The target is an OmpA family protein from Aquisalimonas sp. 2447.

Target sequence: MPPHEPLLGKLARALEAVEGRIVVAGHTDSQAIRTTRFPSNWHLSLERANSVARQLDERASLSGRLLPEGRGATEPVAGNDTAEGRARNRRVTIEIRTQ

Starting nanobody, numbered sequentially: EVQLVESGGGLVQPGGSLRLSCAASGRTISTYVLAWFRQAPGQEREFVAGITPDGNIILYADSVRGRFTNSRDNSKNTLYLQMNSLRAEDTAVYYCAAGRGFPDLGRVPEDDYDYWGQGTLVTVSS

The predicted pose of the binder on its target:
Amino acid sequence: MPPHEPLLGKLARALEAVEGRIVVAGHTDSQAIRTTRFPSNWHLSLERANSVARQLDERASLSGRLLPEGRGATEPVAGNDTAEGRARNRRVTIEIRTQ
Amino acid sequence: EVQLVESGGGLVQPGGSLRLSCAASGRTISTYVLAWFRQAPGQEREFVAGITPDGNIILYADSVRGRFTNSRDNSKNTLYLQMNSLRAEDTAVYYCAAGRGFPDLGRVPEDDYDYWGQGTLVTVSS
């Protein structure tokens, strides 16, 4: 299996075939975070989204179509009461938005 | 060798919800991109959602964004699709697939997916 960076390249090229905007949404688990760098889960989730968007933009011609968003802990996919569920919630989703 | 088996399909009214599961047996699928595809009668198979091996990046087709949630549990070798706010146009046979990357979203080149399930039927009808 190739390293994580080649997979991002494949994803970026797949997205080149799509028109419209591409929402890159970051998500956290429900544990409250408050640090100097990330005052809230929303700030952390936005930085997660920005990081993925920058990596995609470096690998394909997607400038101007990437919309990073922070969603904090508002959209869990698993329970937050276990470490395994929290790990699944810490993710980035990419959502195609047509014109 | 990996065998993929979908479950959870059925008949549901518009606006309803279903949860699909795809269980893998044989070898672990933790190193694969896992994806859902669907095929309605008379149409080509289309990409629905895909998720990276570590579960950290999930891609959704425009037709399902905001309504479907794709997730994986590598410890159970299982992929899930939670489908909410279902519409008649979601009626299709849904397939689980494991492969090396994400497909071209405007076209569905199935060559990148090594393993496919046999499908589960979802019917959205009043």

Every structure and outcome here is computed from a model of the binding interface rather than measured.

## Variant 1: positions 57, 58 and 101

Q: What do Ile57→Gly, Ile58→Phe and Gly101→Met do to the starting binder?

A: Predicted affinity decreases sharply, so the starting sequence remains the working design. In its CDR2 loop, Ile57 rests against target Ile94, while Ile58 touches target Arg91 and Thr93 and forms backbone hydrogen bonds with Val92 and Ile94. The variant cannot be placed reliably. Flexible glycine and bulky phenylalanine may disturb this strand pairing, though Met101 could also contribute.

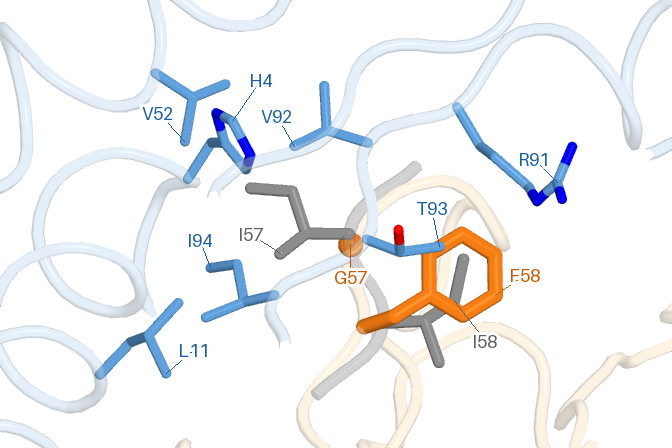
Ile58→Phe and Ile57→Gly are overlaid on the earlier pose, with old side chains gray, new ones orange, and target residues, including Arg91 to Ile94, blue. Only one of the repeated predictions is pictured each time, with dashes for its possible hydrogen bonds; only those that persist from model to model count as bonds in the text.

## Variant 2: positions 31, 55 and 58

Q: How does the binder respond to Thr31→Ile, Gly55→Glu and Ile58→Lys?

A: With a large decrease in predicted affinity. Originally, Thr31 in CDR1 meets target Met1, and Gly55 grazes target Arg91. No dependable pose emerges, but Lys58 would bring a positive charge beside that arginine, one plausible cost among the three mutations.

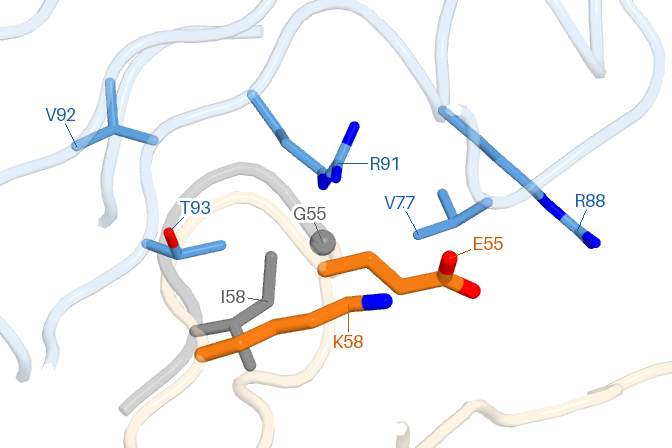
Ile58→Lys and Gly55→Glu appear with target Arg88, Arg91 and Thr93.

## Variant 3: positions 58 and 105

Q: What follows from Ile58→Leu with Leu105→Arg?

A: Predicted affinity decreases, and the binder's placement becomes uncertain. Leu105 in CDR3 lies against target Val18 and Ile96, a hydrophobic patch that probably suits a charged arginine poorly. The altered branching at position 58 may matter too.

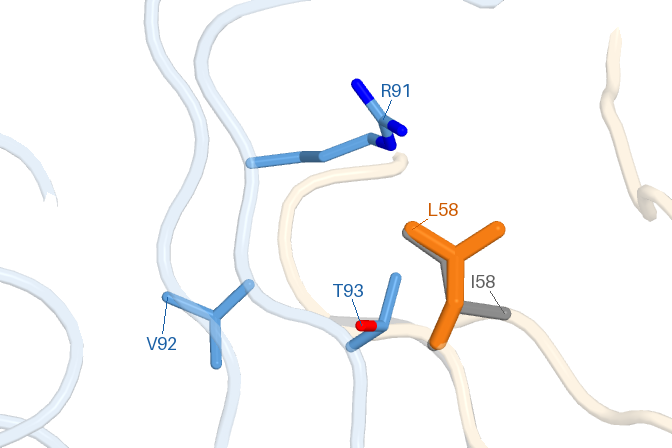
Ile58→Leu is shown beside target Arg91, Val92 and Thr93.

## Variant 4: positions 100 and 102

Q: What happens when CDR3 takes Arg100→Tyr and Phe102→Pro?

A: Predicted affinity falls steeply, leaving no trustworthy pose. Arg100 only brushes target Lys10 and Leu7, whereas Phe102 sits against Leu11 on the same helix. Proline removes that ring and constrains the backbone, a likely penalty that cannot be separated from the tyrosine's effect.

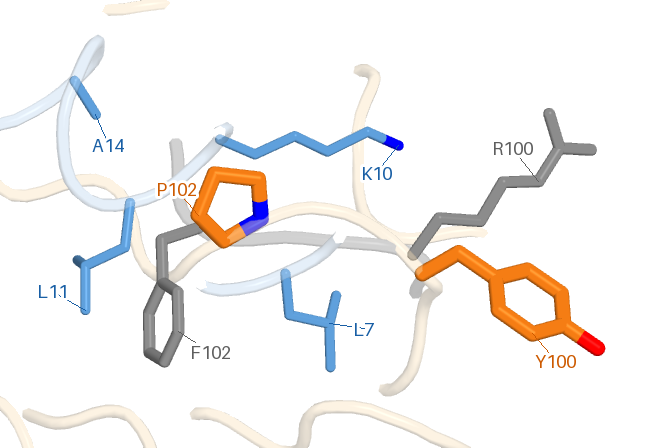
Phe102→Pro and Arg100→Tyr are drawn with target Leu7, Lys10 and Leu11.

## Variant 5: position 33

Q: What does Val33→Ile do alone?

A: It decreases predicted affinity. Val33 in CDR1 contacts target Leu7, and isoleucine keeps the hydrophobic character while adding one carbon. Space may be tight here, although the modelled complex is too uncertain to show a clash.

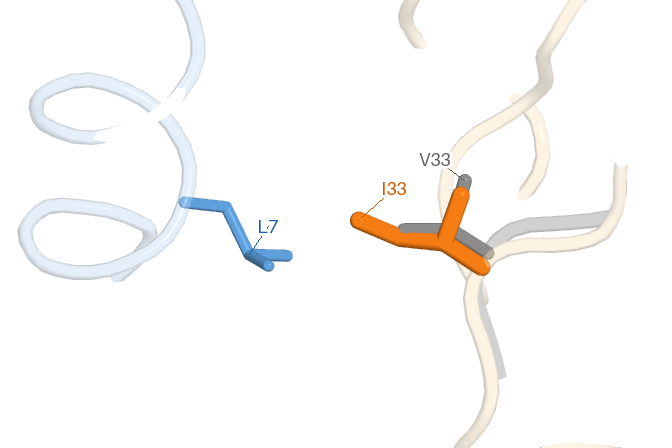
Val33→Ile appears next to target Leu7.

## Variant 6: positions 57, 58 and 104

Q: How do Ile57→Tyr, Ile58→Val and Asp104→Tyr fare together?

A: Predicted affinity is far lower. Asp104 has only a glancing contact with target Ala17, while both isoleucines lie along the target strand. Enlarging one and shortening the other might spoil that fit, but the new contacts cannot be established.

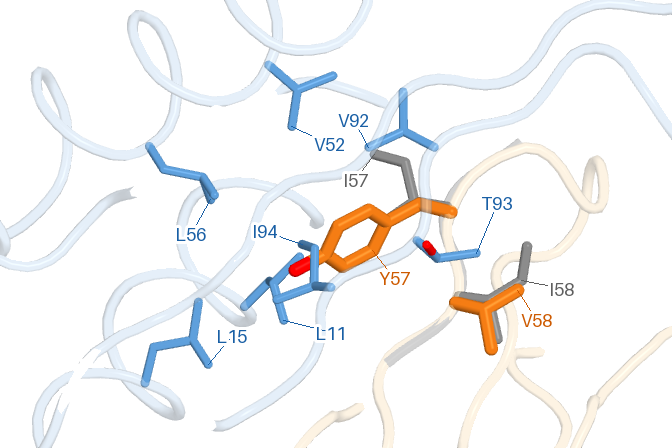
Ile57→Tyr and Ile58→Val are superimposed on the earlier pose near target Leu11, Val52, Thr93 and Ile94.

## Variant 7: positions 54, 57 and 102

Q: What is the effect of Asp54→Tyr, Ile57→Met and Phe102→Val?

A: A large drop in predicted affinity, with no convincing placement. Asp54 scarcely reaches target His4, but Ile57 and Phe102 make hydrophobic contacts with target Ile94 and Leu11. A more flexible methionine and a much shorter valine may not reproduce them.

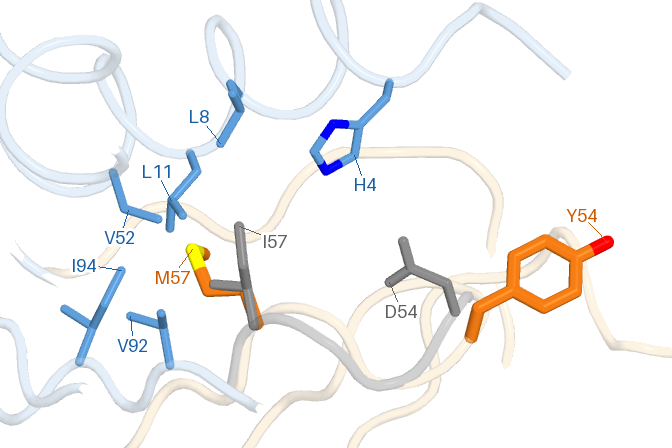
Asp54→Tyr and Ile57→Met are laid over the earlier pose with target His4, Leu8 and Ile94.

## Variant 8: position 102

Q: And Phe102→Leu by itself?

A: Predicted affinity decreases. This isolates the binder's phenylalanine, which lies against target Leu11. The leucine version has no reliable pose, suggesting that the ring's size or flat shape matters beyond simply being hydrophobic.

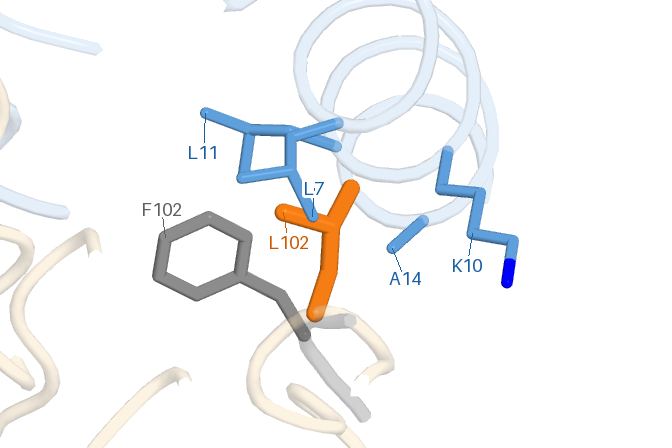
Phe102→Leu is shown with target Leu7, Lys10, Leu11 and Ala14.

## Variant 9: position 103

Q: What does Pro103→Glu change?

A: Predicted affinity increases. Pro103 merely skims target Ala14, whereas Glu103 lies against target Lys10 and forms a salt bridge with it. The charge pairing appears to outweigh a lost hydrogen bond between binder Arg65 and the backbone of target Ile96. Glu103 joins the working design.

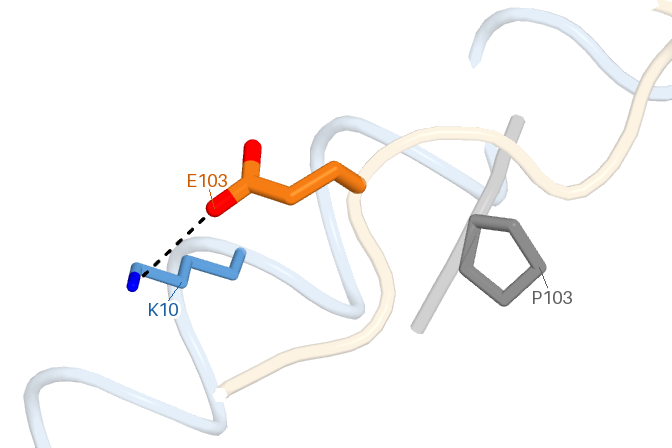
Pro103→Glu is drawn beside target Lys10.

## Variant 10: positions 55, 58 and 102

Q: What comes of Gly55→Lys, Ile58→Pro and Phe102→Tyr?

A: Predicted affinity decreases greatly, and the pose is unresolved. Proline lacks the amide hydrogen that Ile58 can donate when pairing with target Val92 and Ile94. Lys55 would also add positive charge near target Arg91, and Tyr102 a hydroxyl near target Leu11, so several causes are possible.

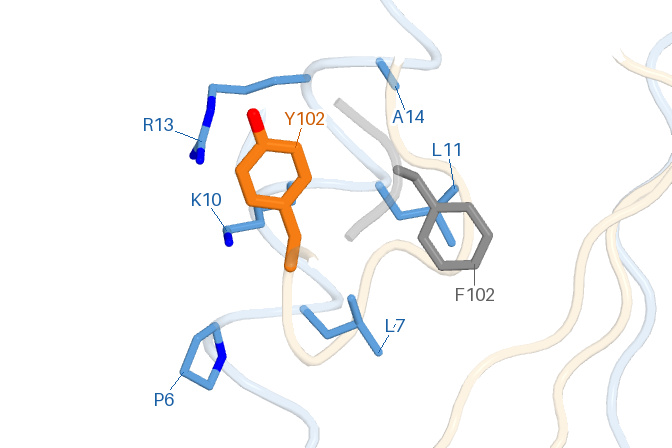
Phe102→Tyr is overlaid on the earlier pose near target Leu7, Lys10, Leu11 and Ala14.

## Variant 11: positions 52 and 56

Q: How do Thr52→Leu and Asn56→Phe affect the binder?

A: They increase predicted affinity. Asn56 offers a backbone hydrogen bond to target Val92. Phe56 keeps it and also nestles against target His4, Arg48, Arg90, Arg91 and Val92. An aromatic ring can suit such surroundings, since arginine offers both a hydrocarbon stem and a flat, positive tip. Leu52 retains threonine's contact with target Leu7 and adds His4.

Elsewhere, binder Asp54, Leu59 and Leu105 gain contacts with target Pro3, Leu11 and Ile96, respectively, while Leu59 loses its packing with target Ile96 and Asp73 with target Arg88. The two mutations are not tested apart, and both enter the working design.

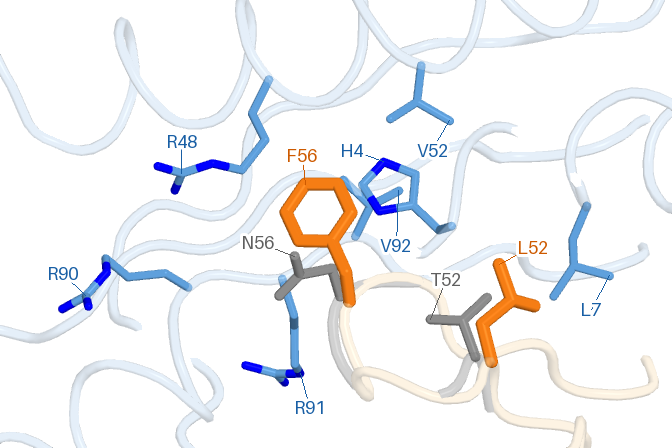
Asn56→Phe and Thr52→Leu appear among target His4, Leu7, Arg48, Arg90, Arg91 and Val92.

## Variant 12: positions 52, 109 and 112

Q: What about Leu52→Ser, Pro109→Ile and Asp112→Lys?

A: Predicted affinity rises, and the working design takes all three. Ser52 gives up leucine's contact with target His4 and hardly reaches Leu7. Positions 109 and 112 have no consistent target contact before or after.

Nearby, binder Ile57 trades target Ile94 for Leu8, and Phe102 gains target Leu7, while Pro53 and Asp54 lose target Leu7 and Pro3. The loops may be settling differently, but the contacts do not clearly explain the gain.

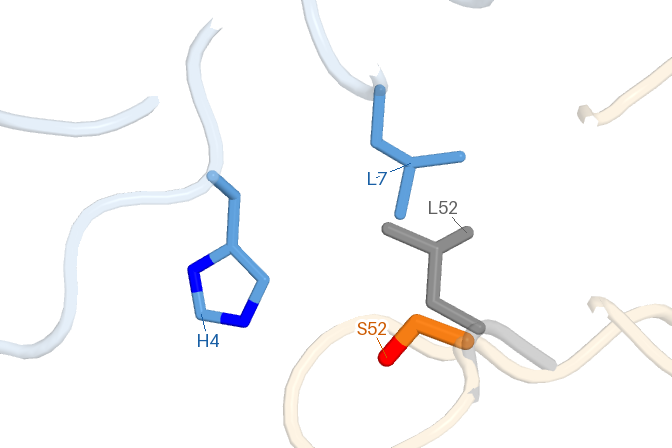
Leu52→Ser is shown with target His4 and Leu7.

## Variant 13: position 56

Q: What does Phe56→Ala do?

A: It sharply decreases predicted affinity, and the binder cannot be positioned with confidence. Alanine can still make backbone hydrogen bonds, but its methyl group cannot span the surface around target His4, Arg48 and Arg90. This single mutation suggests that the working design now depends heavily on the ring.

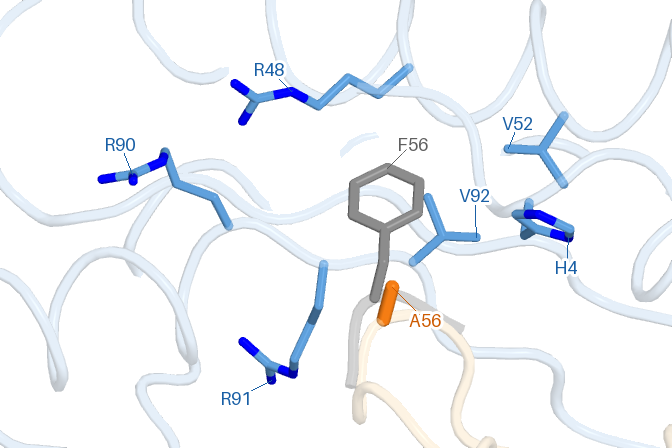
Phe56→Ala is drawn among target His4, Arg48, Arg90 and Val92.

## Variant 14: positions 33, 56 and 102

Q: Where do Val33→Pro, Phe56→Leu and Phe102→Tyr lead?

A: To much lower predicted affinity and an uncertain complex. Val33 now only grazes target Leu7, while Phe102 covers target Leu7 and Leu11, and Phe56 occupies the arginine-lined site. Losing the ring at 56 is a plausible cause, though either accompanying mutation could add to it.

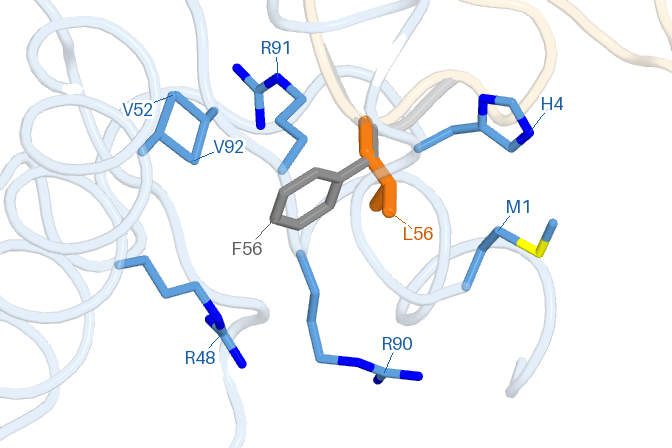
Phe56→Leu appears with target His4, Arg48, Arg90 and Arg91.

## Variant 15: positions 56, 59 and 105

Q: How does the design fare with Phe56→Tyr, Leu59→Trp and Leu105→Met?

A: Predicted affinity drops steeply. In the working design, Leu59 contacts target Leu11 and Ile94, and Leu105 now meets target Ala14 and Leu15. Tryptophan may crowd the space between helix and strand, and the hydroxyl of Tyr56 may fit poorly. Without a credible pose, neither explanation can be singled out.

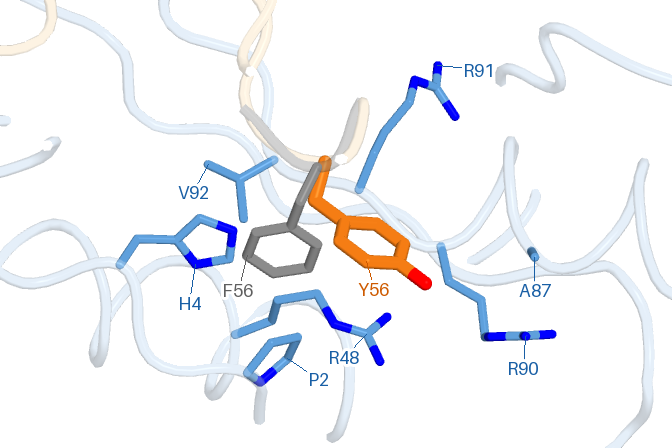
Phe56→Tyr is superimposed on the earlier pose with target His4, Arg48, Ala87 and Arg90.

## Variant 16: position 100

Q: What is the result of Arg100→Gln?

A: Predicted affinity is essentially unchanged. Both side chains make only marginal contact with target Leu7 and Lys10, so the positive charge seems to matter little. The working design keeps Arg100.

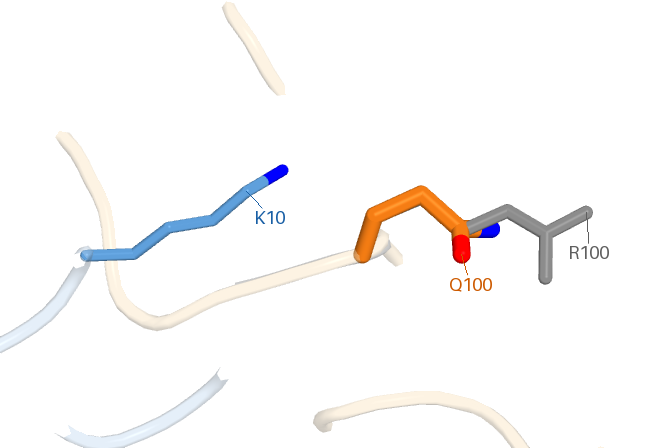
Arg100→Gln is shown near target Lys10.

## What the predictions favor

The best design is variant 12, which carries Thr52→Ser, Asn56→Phe, Pro103→Glu, Pro109→Ile and Asp112→Lys. Its predicted affinity is far above the starting binder's, and its interface is modelled with confidence.

Final sequence: EVQLVESGGGLVQPGGSLRLSCAASGRTISTYVLAWFRQAPGQEREFVAGISPDGFIILYADSVRGRFTNSRDNSKNTLYLQMNSLRAEDTAVYYCAAGRGFEDLGRVIEDKYDYWGQGTLVTVSS

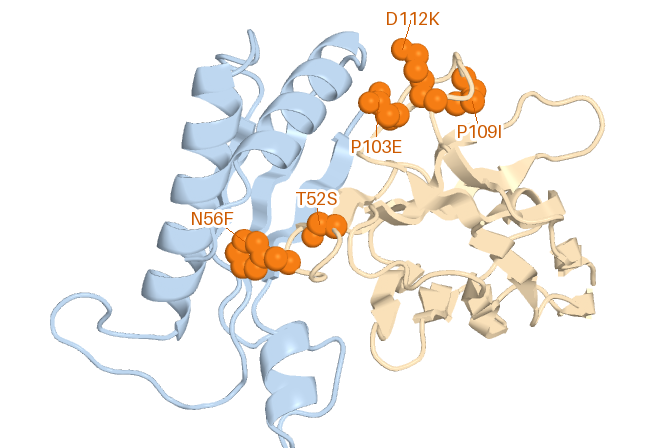
The whole final complex shows the target in pale blue, the binder in pale orange, and side chains that differ from the start as orange spheres.

The predictions favor a binder that pairs with the target strand from Val92 to Ile96, through backbone hydrogen bonds from Phe56, Ile58, Tyr60 and Asp62. The framework adds a salt bridge from Asp73 to target Arg88. Against the target helix, they favor hydrophobic side chains: Ile57, Leu59, Phe102 and Leu105.

The clearest preferences, each backed by a single mutation, are phenylalanine at 56 among the target's arginines, phenylalanine at 102 against its leucines, glutamate at 103 opposite its Lys10, and valine over isoleucine at 33. A small serine is accommodated at 52, and position 100 accepts glutamine.

The models disfavor shrinking either phenylalanine. Replacing Ile57 or Ile58, enlarging Leu59 or putting a charge at 105 also looks risky, although those mutations appear only in combination with others.